Reshaping a small helical binder for ubiquitin-conjugating enzyme E2 2

The target, ubiquitin-conjugating enzyme E2 2: MSSVAQKRLFHEYKNLSTNPPEGITAGPVSEDDMFHWEALIQGPEGTPYEGGVFAAELKFPKDYPLSPPTMKFVGGGVWHPNVYPNGTVCISILHPPGDDPNHYEHASERWSPIQSVEKILISVMSMLAEPNDESPANVEAAKMWRERRSEYERKVRDEVRKGLGL

The starting design, a 66-residue minibinder: EPSLEELEEMLESLLARINPSVAEMFRAQWRRAIRLSASGEVDEDFVRRFLERLISILEKIFERFR

Structure prediction before any mutation:
Amino acid sequence: MSSVAQKRLFHEYKNLSTNPPEGITAGPVSEDDMFHWEALIQGPEGTPYEGGVFAAELKFPKDYPLSPPTMKFVGGGVWHPNVYPNGTVCISILHPPGDDPNHYEHASERWSPIQSVEKILISVMSMLAEPNDESPANVEAAKMWRERRSEYERKVRDEVRKGLGL
Amino acid sequence: EPSLEELEEMLESLLARINPSVAEMFRAQWRRAIRLSASGEVDEDFVRRFLERLISILEKIFERFR
């Protein structure tokens, strides 16, 4: 039996597979579970993430698309102000409309049912290129990014190279 | 123009040079594309282009770090 969520996710998967944004590939880990996806995200050019490939998991709620998925970088190695140390991604598109304790400012749109996995992944690439240090998920990374940019970039590059085994 | 089989061999040759856990992530993406083709969800041209994209990503990695 297919739910509304499963049908929506299958359509998004087909669309994303046939028209992938540059630097992004994603889909369910198993066709038996449309609520658990993995993605590969290339680091944006012109950033210290350039040359990296980052694995992430997305876990979808049963009421998708009314509620957003959660997203977590796996395998370690993403040093970034908007990524918790455990890999969880913290950006406005992943926040439900009724949960506003931190008041993400006017720069980014919150989750709504018209958003998509594709838009989430594009937003994550934008996050890598342009950190938001106003409400950081990783305070240490945000402080380093703000105050010691060269050290931040070296740490990011070191993590990228180590993750590739190069 | 290389055959699909030749492209698959090239992909595996490149994957042998990187961290095995990262290589497995690429293989998972490739296996997914194959399943879509087997079920008729995408055609053979899509599968070839997807494989070429994975190879291109790996070639850019090696260019960047060597």

The site spanned a stretch of target strands carrying T25, E38, L40, V53 and A55. Around them lay a helix bearing F10, K14, S17 and T18, and the end of the chain, with L164 and L166. The three-helix binder met this surface mainly through its second and third helices. Every structure and binding outcome described here was computed, and none was measured.

1. The first candidate carried I18V, in a binder loop where isoleucine only grazed the target's L164. Compared with the starting design, the swap produced looser predicted binding. Valine grazed the same residue, so the local contacts did not explain the drop. I18 stayed.

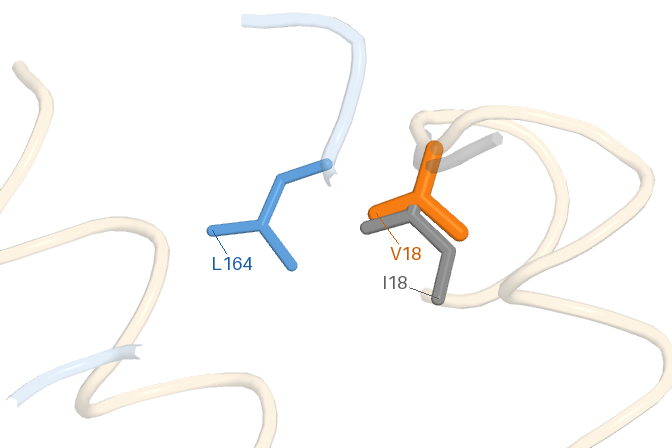
The I18V swap beside target L164, with the old side chain in gray, the new one in orange and target residues in blue. In every panel, a dashed line is a polar contact in that particular model; only those that persist from model to model count as bonds in the text.

2. V22L changed a helix 2 valine that only brushed the target's G163 and L164. With this swap, the binder was predicted to bind much more strongly. Leucine settled against L164, probably because its extra carbon let it reach a hydrophobic surface that valine could hardly use. This became the best design so far.

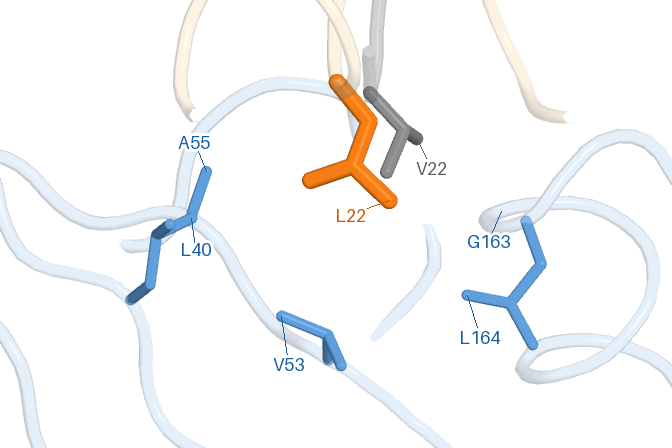
V22L among target L40, V53, A55, G163 and L164.

3. R64H replaced a helix 3 arginine that lay against the target's E50 and G51 and formed a salt bridge with E50, but also sat near the positively charged R157. The computed verdict was favorable. Histidine stayed against E50 and G51 and hydrogen-bonded to the E50 backbone. Relief from repulsion by R157 may have outweighed the lost salt bridge. The swap was carried forward.

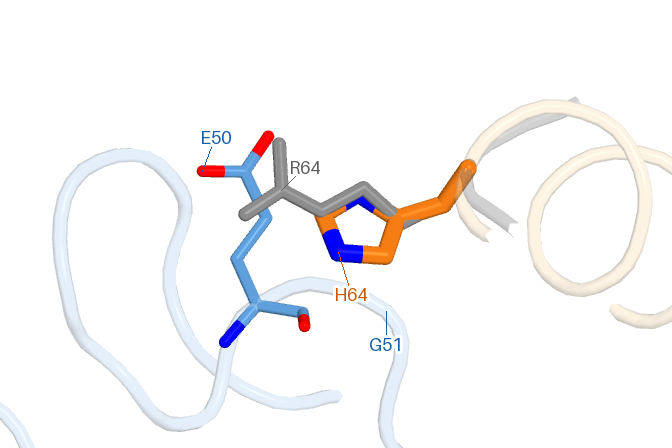
R64H next to target E50 and G51.

4. I57A shortened a helix 3 side chain that rested on the target's Q42. The variant's predicted grip was looser than before. Alanine hardly reached Q42, and losing that contact may have cost something in this setting. The swap was set aside.

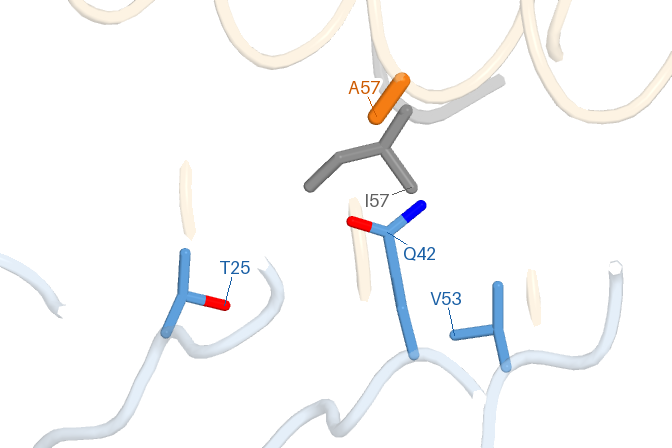
I57A with target T25, Q42 and V53.

5. This candidate combined A28R, Q29H and I57A. In helix 2, A28 had only skimmed the target's E38, while Q29 touched T25 and L40 and hydrogen-bonded to the E38 backbone; I57 rested on Q42. Against the best design so far, the trio produced tighter modelled binding. R28 formed a salt bridge with E38, H29 lay across target T25, A26, E38 and L40, and A57 now contacted Q42. Since I57A had done poorly alone, the helix 2 pair was the likelier source of the gain, though neither member could be credited separately. All three swaps were kept.

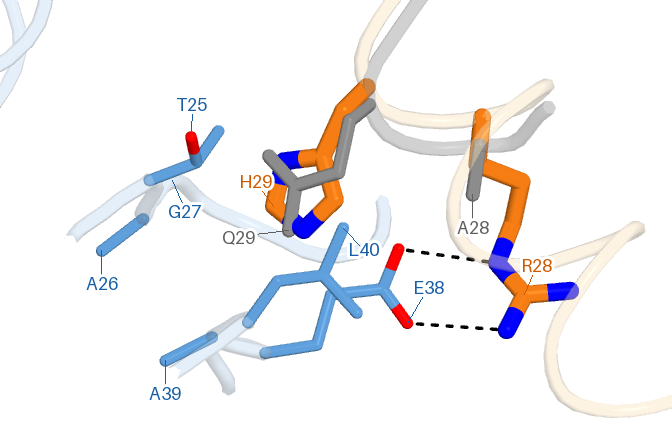
Q29H and A28R near target T25, A26, E38 and L40.

6. E9A, M25V and F62L came together. The binder's E9, in helix 1, had no lasting contact with the target; M25, in helix 2, touched target E38, L40 and A55; and F62, in helix 3, leaned on target L166. So edited, the binder was expected to bind far less strongly. A9 remained out of contact, V25 kept L40 and A55 but lost E38, and L62 still met L166. This candidate alone could not show which swap mattered, and none was kept.

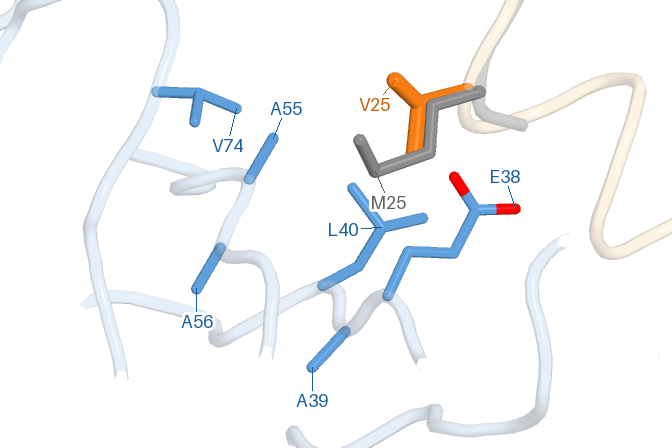
M25V facing target E38, L40 and A55.

7. S21V altered a serine near the start of helix 2 that made no consistent contact with the target. The predicted verdict was unfavorable. Valine made none either, leaving no direct explanation at the interface, although a branched, greasy residue may suit the start of a helix less well than serine. S21 remained.

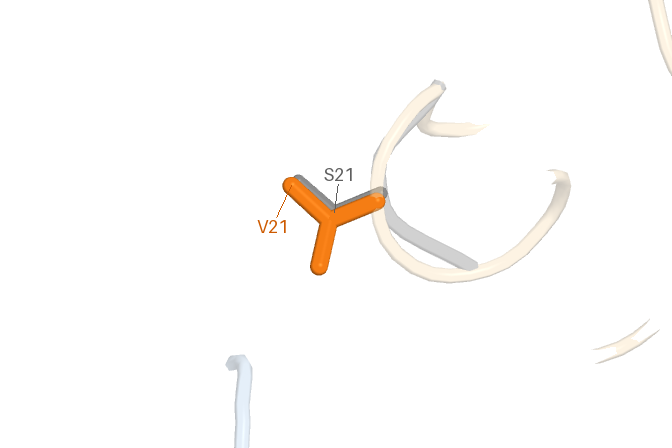
The binder's S21V swap, with no target residue near enough to draw.

8. L54Q put a polar residue in helix 3, where leucine lightly touched the target's T25. The variant's computed grip was about as tight as before. Glutamine hydrogen-bonded to T25, but such a bond replaces bonds to water and may bring little net gain. The best design so far kept L54.

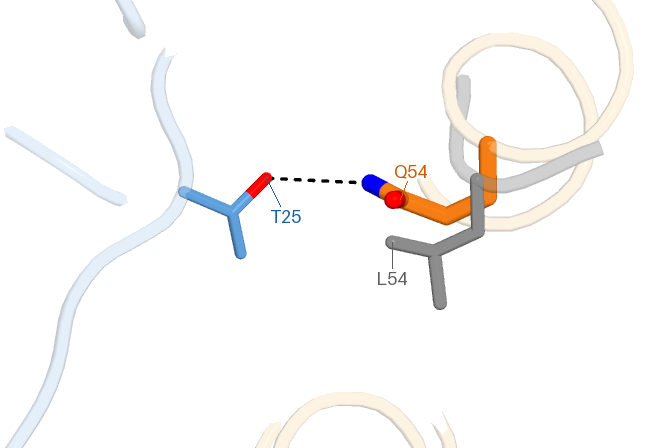
L54Q beside target T25.

9. The next candidate joined F26V, R32E and E41F. In helix 2, F26 covered the target's L40 and V53, while R32 formed a salt bridge with E38, touched E31 and hydrogen-bonded to the backbone of P28 and V29. The binder's loop residue E41 lay against target F10 and K14, pairing with the lysine's charge. Together, the swaps produced much looser predicted binding. V26 scarcely reached L40, E32 merely brushed target Y13, and F41 kept its neighbors but lost the salt bridge and a hydrogen bond. Lost hydrophobic cover, lost charge pairs and an acid placed near target acids could all have contributed. The set was dropped.

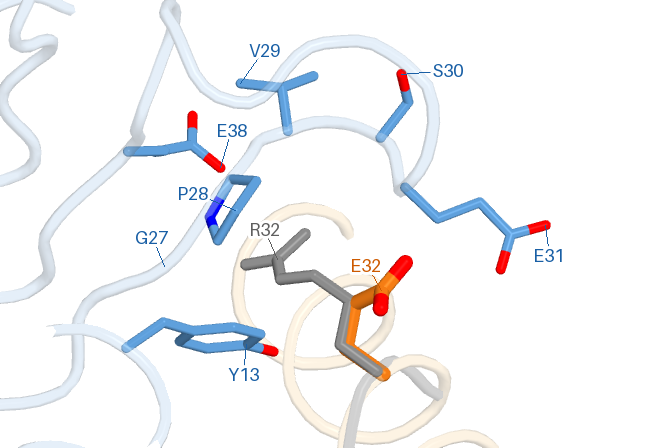
R32E with target Y13, P28, V29, E31 and E38.

10. F26L, F46R and I61L changed three hydrophobic contacts. F26 lay over the target's L40 and V53, while in helix 3, F46 rested on S17 and T18, and I61 on V53 and L164. With these swaps, the binder was predicted to hold the target far more weakly. L26 retained only L40, R46 traded its packing for a hydrogen bond to the target's N19, and L61 shifted to G51, L164 and L166. Giving up two aromatic rings was a plausible cause, though the effects could not be separated. None was adopted.

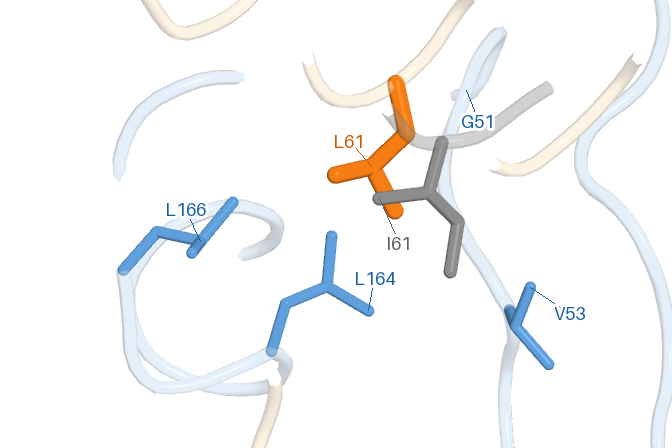
I61L among target G51, V53, L164 and L166.

11. F62L was tried alone, replacing the ring that leaned on the target's L166. The computed verdict was strongly unfavorable. Leucine still touched L166, so a simple loss of contact was not the explanation. The broader ring may have fitted that residue better or supported the binder's own fold. This swap could have been enough to account for the result of candidate 6, and F62 stayed.

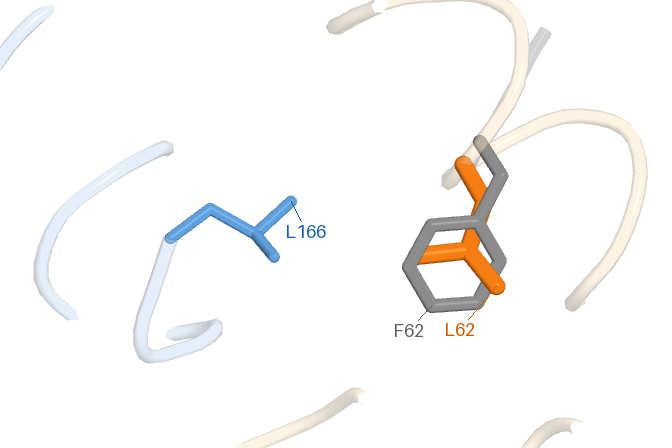
F62L against target L166.

12. This candidate carried M25V, L51V and I61S. M25 touched the target's E38, L40 and A55, L51 in helix 3 had no regular partner on the target, and I61 met V53 and L164. The variant's modelled grip was essentially unchanged. V25 kept the methionine's partners, V51 stayed out of contact, and S61 exchanged hydrophobic packing for a hydrogen bond to the backbone of target G51. Position 61 apparently could accept a small polar residue, at least in this company. The swaps were not carried forward.

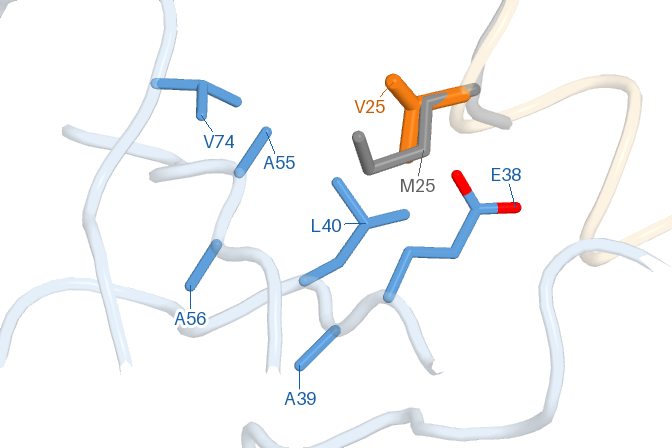
M25V with target E38, L40, A55 and V74.

13. M25V came next by itself, shortening the side chain that lay on the target's E38, L40 and A55. Compared with the best design so far, it produced equivalent predicted binding. Valine reached the same residues, suggesting that a compact hydrophobic group was enough here and that this swap was unlikely to have driven the drop in candidate 6. M25 was retained.

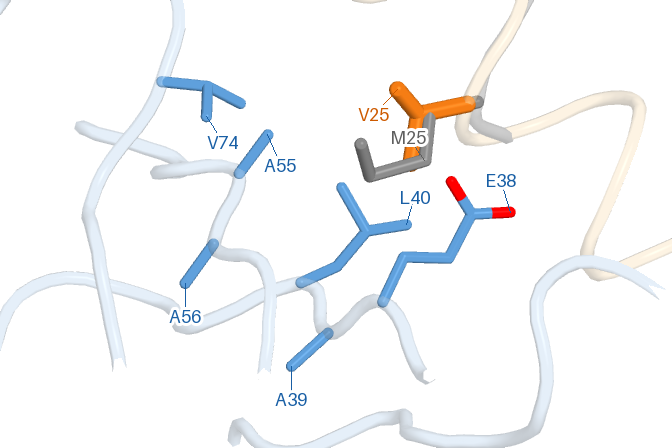
The single M25V swap near target E38, L40 and A55.

14. F46L replaced the helix 3 ring that spanned the target's S17 and T18. With this swap, the binder was expected to bind much less strongly. Leucine held on to T18 but lost S17. Arginine in candidate 10 had lost both, so a broad, flat ring seemed the best way to cover these small side chains. F46 stayed.

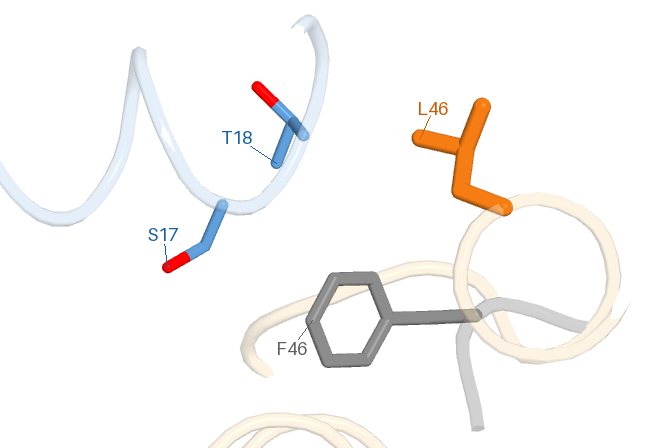
F46L beside target S17 and T18.

15. F50Y added a hydroxyl to a helix 3 ring that sat against the target's T25. The predicted verdict was sharply unfavorable. Tyrosine made only glancing contact with target S17 and T25. The hydroxyl probably lacked room or a good polar partner, and pushed the ring out of place. The design kept F50.

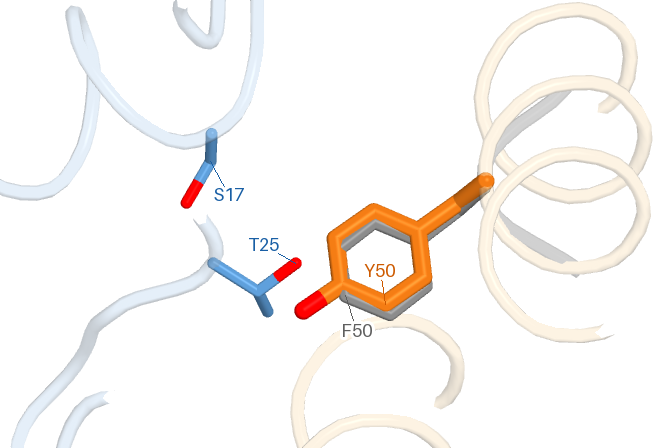
F50Y near target S17 and T25.

16. R32N removed the arginine that paired with the target's E38, touched P28 and E31, and bonded to the backbone of P28 and V29. The variant's computed grip was about the same as before. Asparagine kept only the hydrogen bond to the P28 backbone. The arginine's wider network thus looked dispensable, perhaps because the binder's R28 still supplied a positive charge for E38. With no gain, R32 remained.

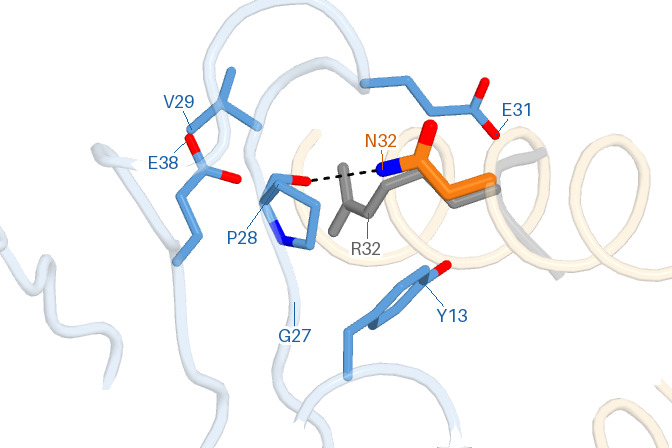
R32N with target Y13, P28, V29, E31 and E38.

17. E5A, N19S and M25V were combined. The binder's E5, in helix 1, made no stable contact with the target. Its loop residue N19 touched target L164 and shared a backbone-to-backbone hydrogen bond with it, and M25 met E38, L40 and A55. The combination produced roughly equivalent modelled binding. A5 stayed clear of the target, V25 kept the same neighbors, and S19 lost the packing but preserved the hydrogen bond. That bond needs no particular side chain, which may explain the tolerance. None of the swaps was taken up.

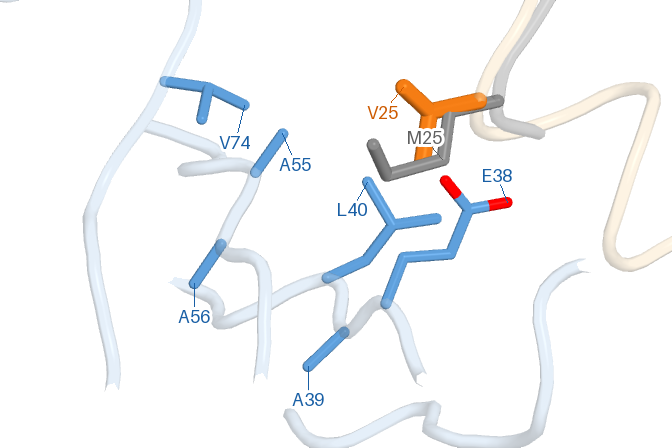
M25V alongside target E38, L40, A55 and A56.

18. E41N changed the loop glutamate that lay against the target's F10 and K14 and held K14 through a salt bridge and a backbone hydrogen bond. With this swap, the binder was predicted to bind far less strongly. The shorter, uncharged asparagine left F10 and only skimmed K14. Phenylalanine in candidate 9 had also given up the salt bridge, so both results fitted a need for negative charge here. E41 stayed.

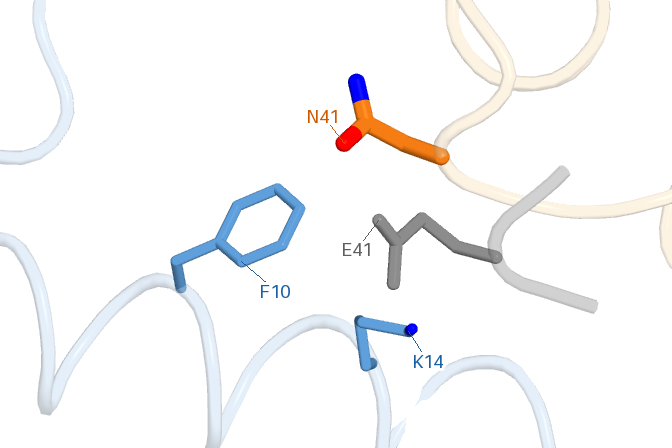
E41N next to target F10 and K14.

The best design overall was candidate 5, carrying V22L, A28R, Q29H, I57A and R64H. It was predicted to bind far better than the starting design, and its interface was modelled with confidence.

Its sequence: EPSLEELEEMLESLLARINPSLAEMFRRHWRRAIRLSASGEVDEDFVRRFLERLISALEKIFEHFR

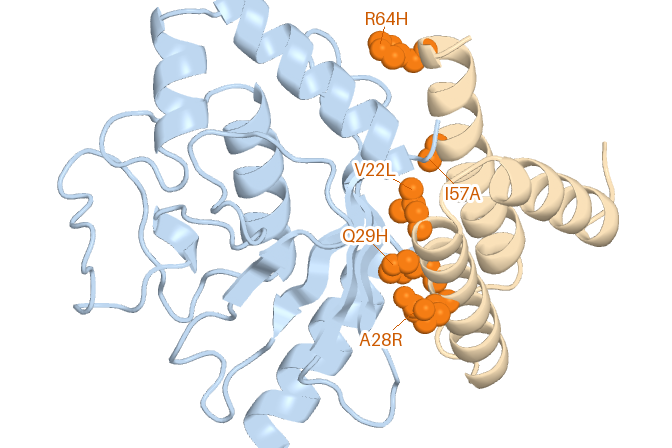
The whole final complex, with the target in pale blue, the binder in pale orange and side chains that differ from the start as orange spheres.

For this target, the predictions favored phenylalanine at binder position 46 over target S17 and T18, at 50 against T25, and at 62 against L166. They also favored glutamate at 41, paired with target K14, and leucine at 22, near L164. The binder's F26 covered target L40 and V53, but was only changed alongside other residues. Its F65 sat among target G51, V160, R161, L164 and L166, and was never varied.

Among the polar contacts, the predictions preferred histidine to arginine at binder position 64, near the target's R157, and favored R28 and H29 around target E38 as part of a set with A57. Position 25 accepted methionine or valine, 32 accepted asparagine, and 54 accepted glutamine, all without predicted gain.

The predictions argued against shrinking the rings at binder positions 46 and 62, adding a hydroxyl at 50, removing the charge at 41, or placing valine at 18 or 21. An acid at 32 was also suspect, though never tried alone.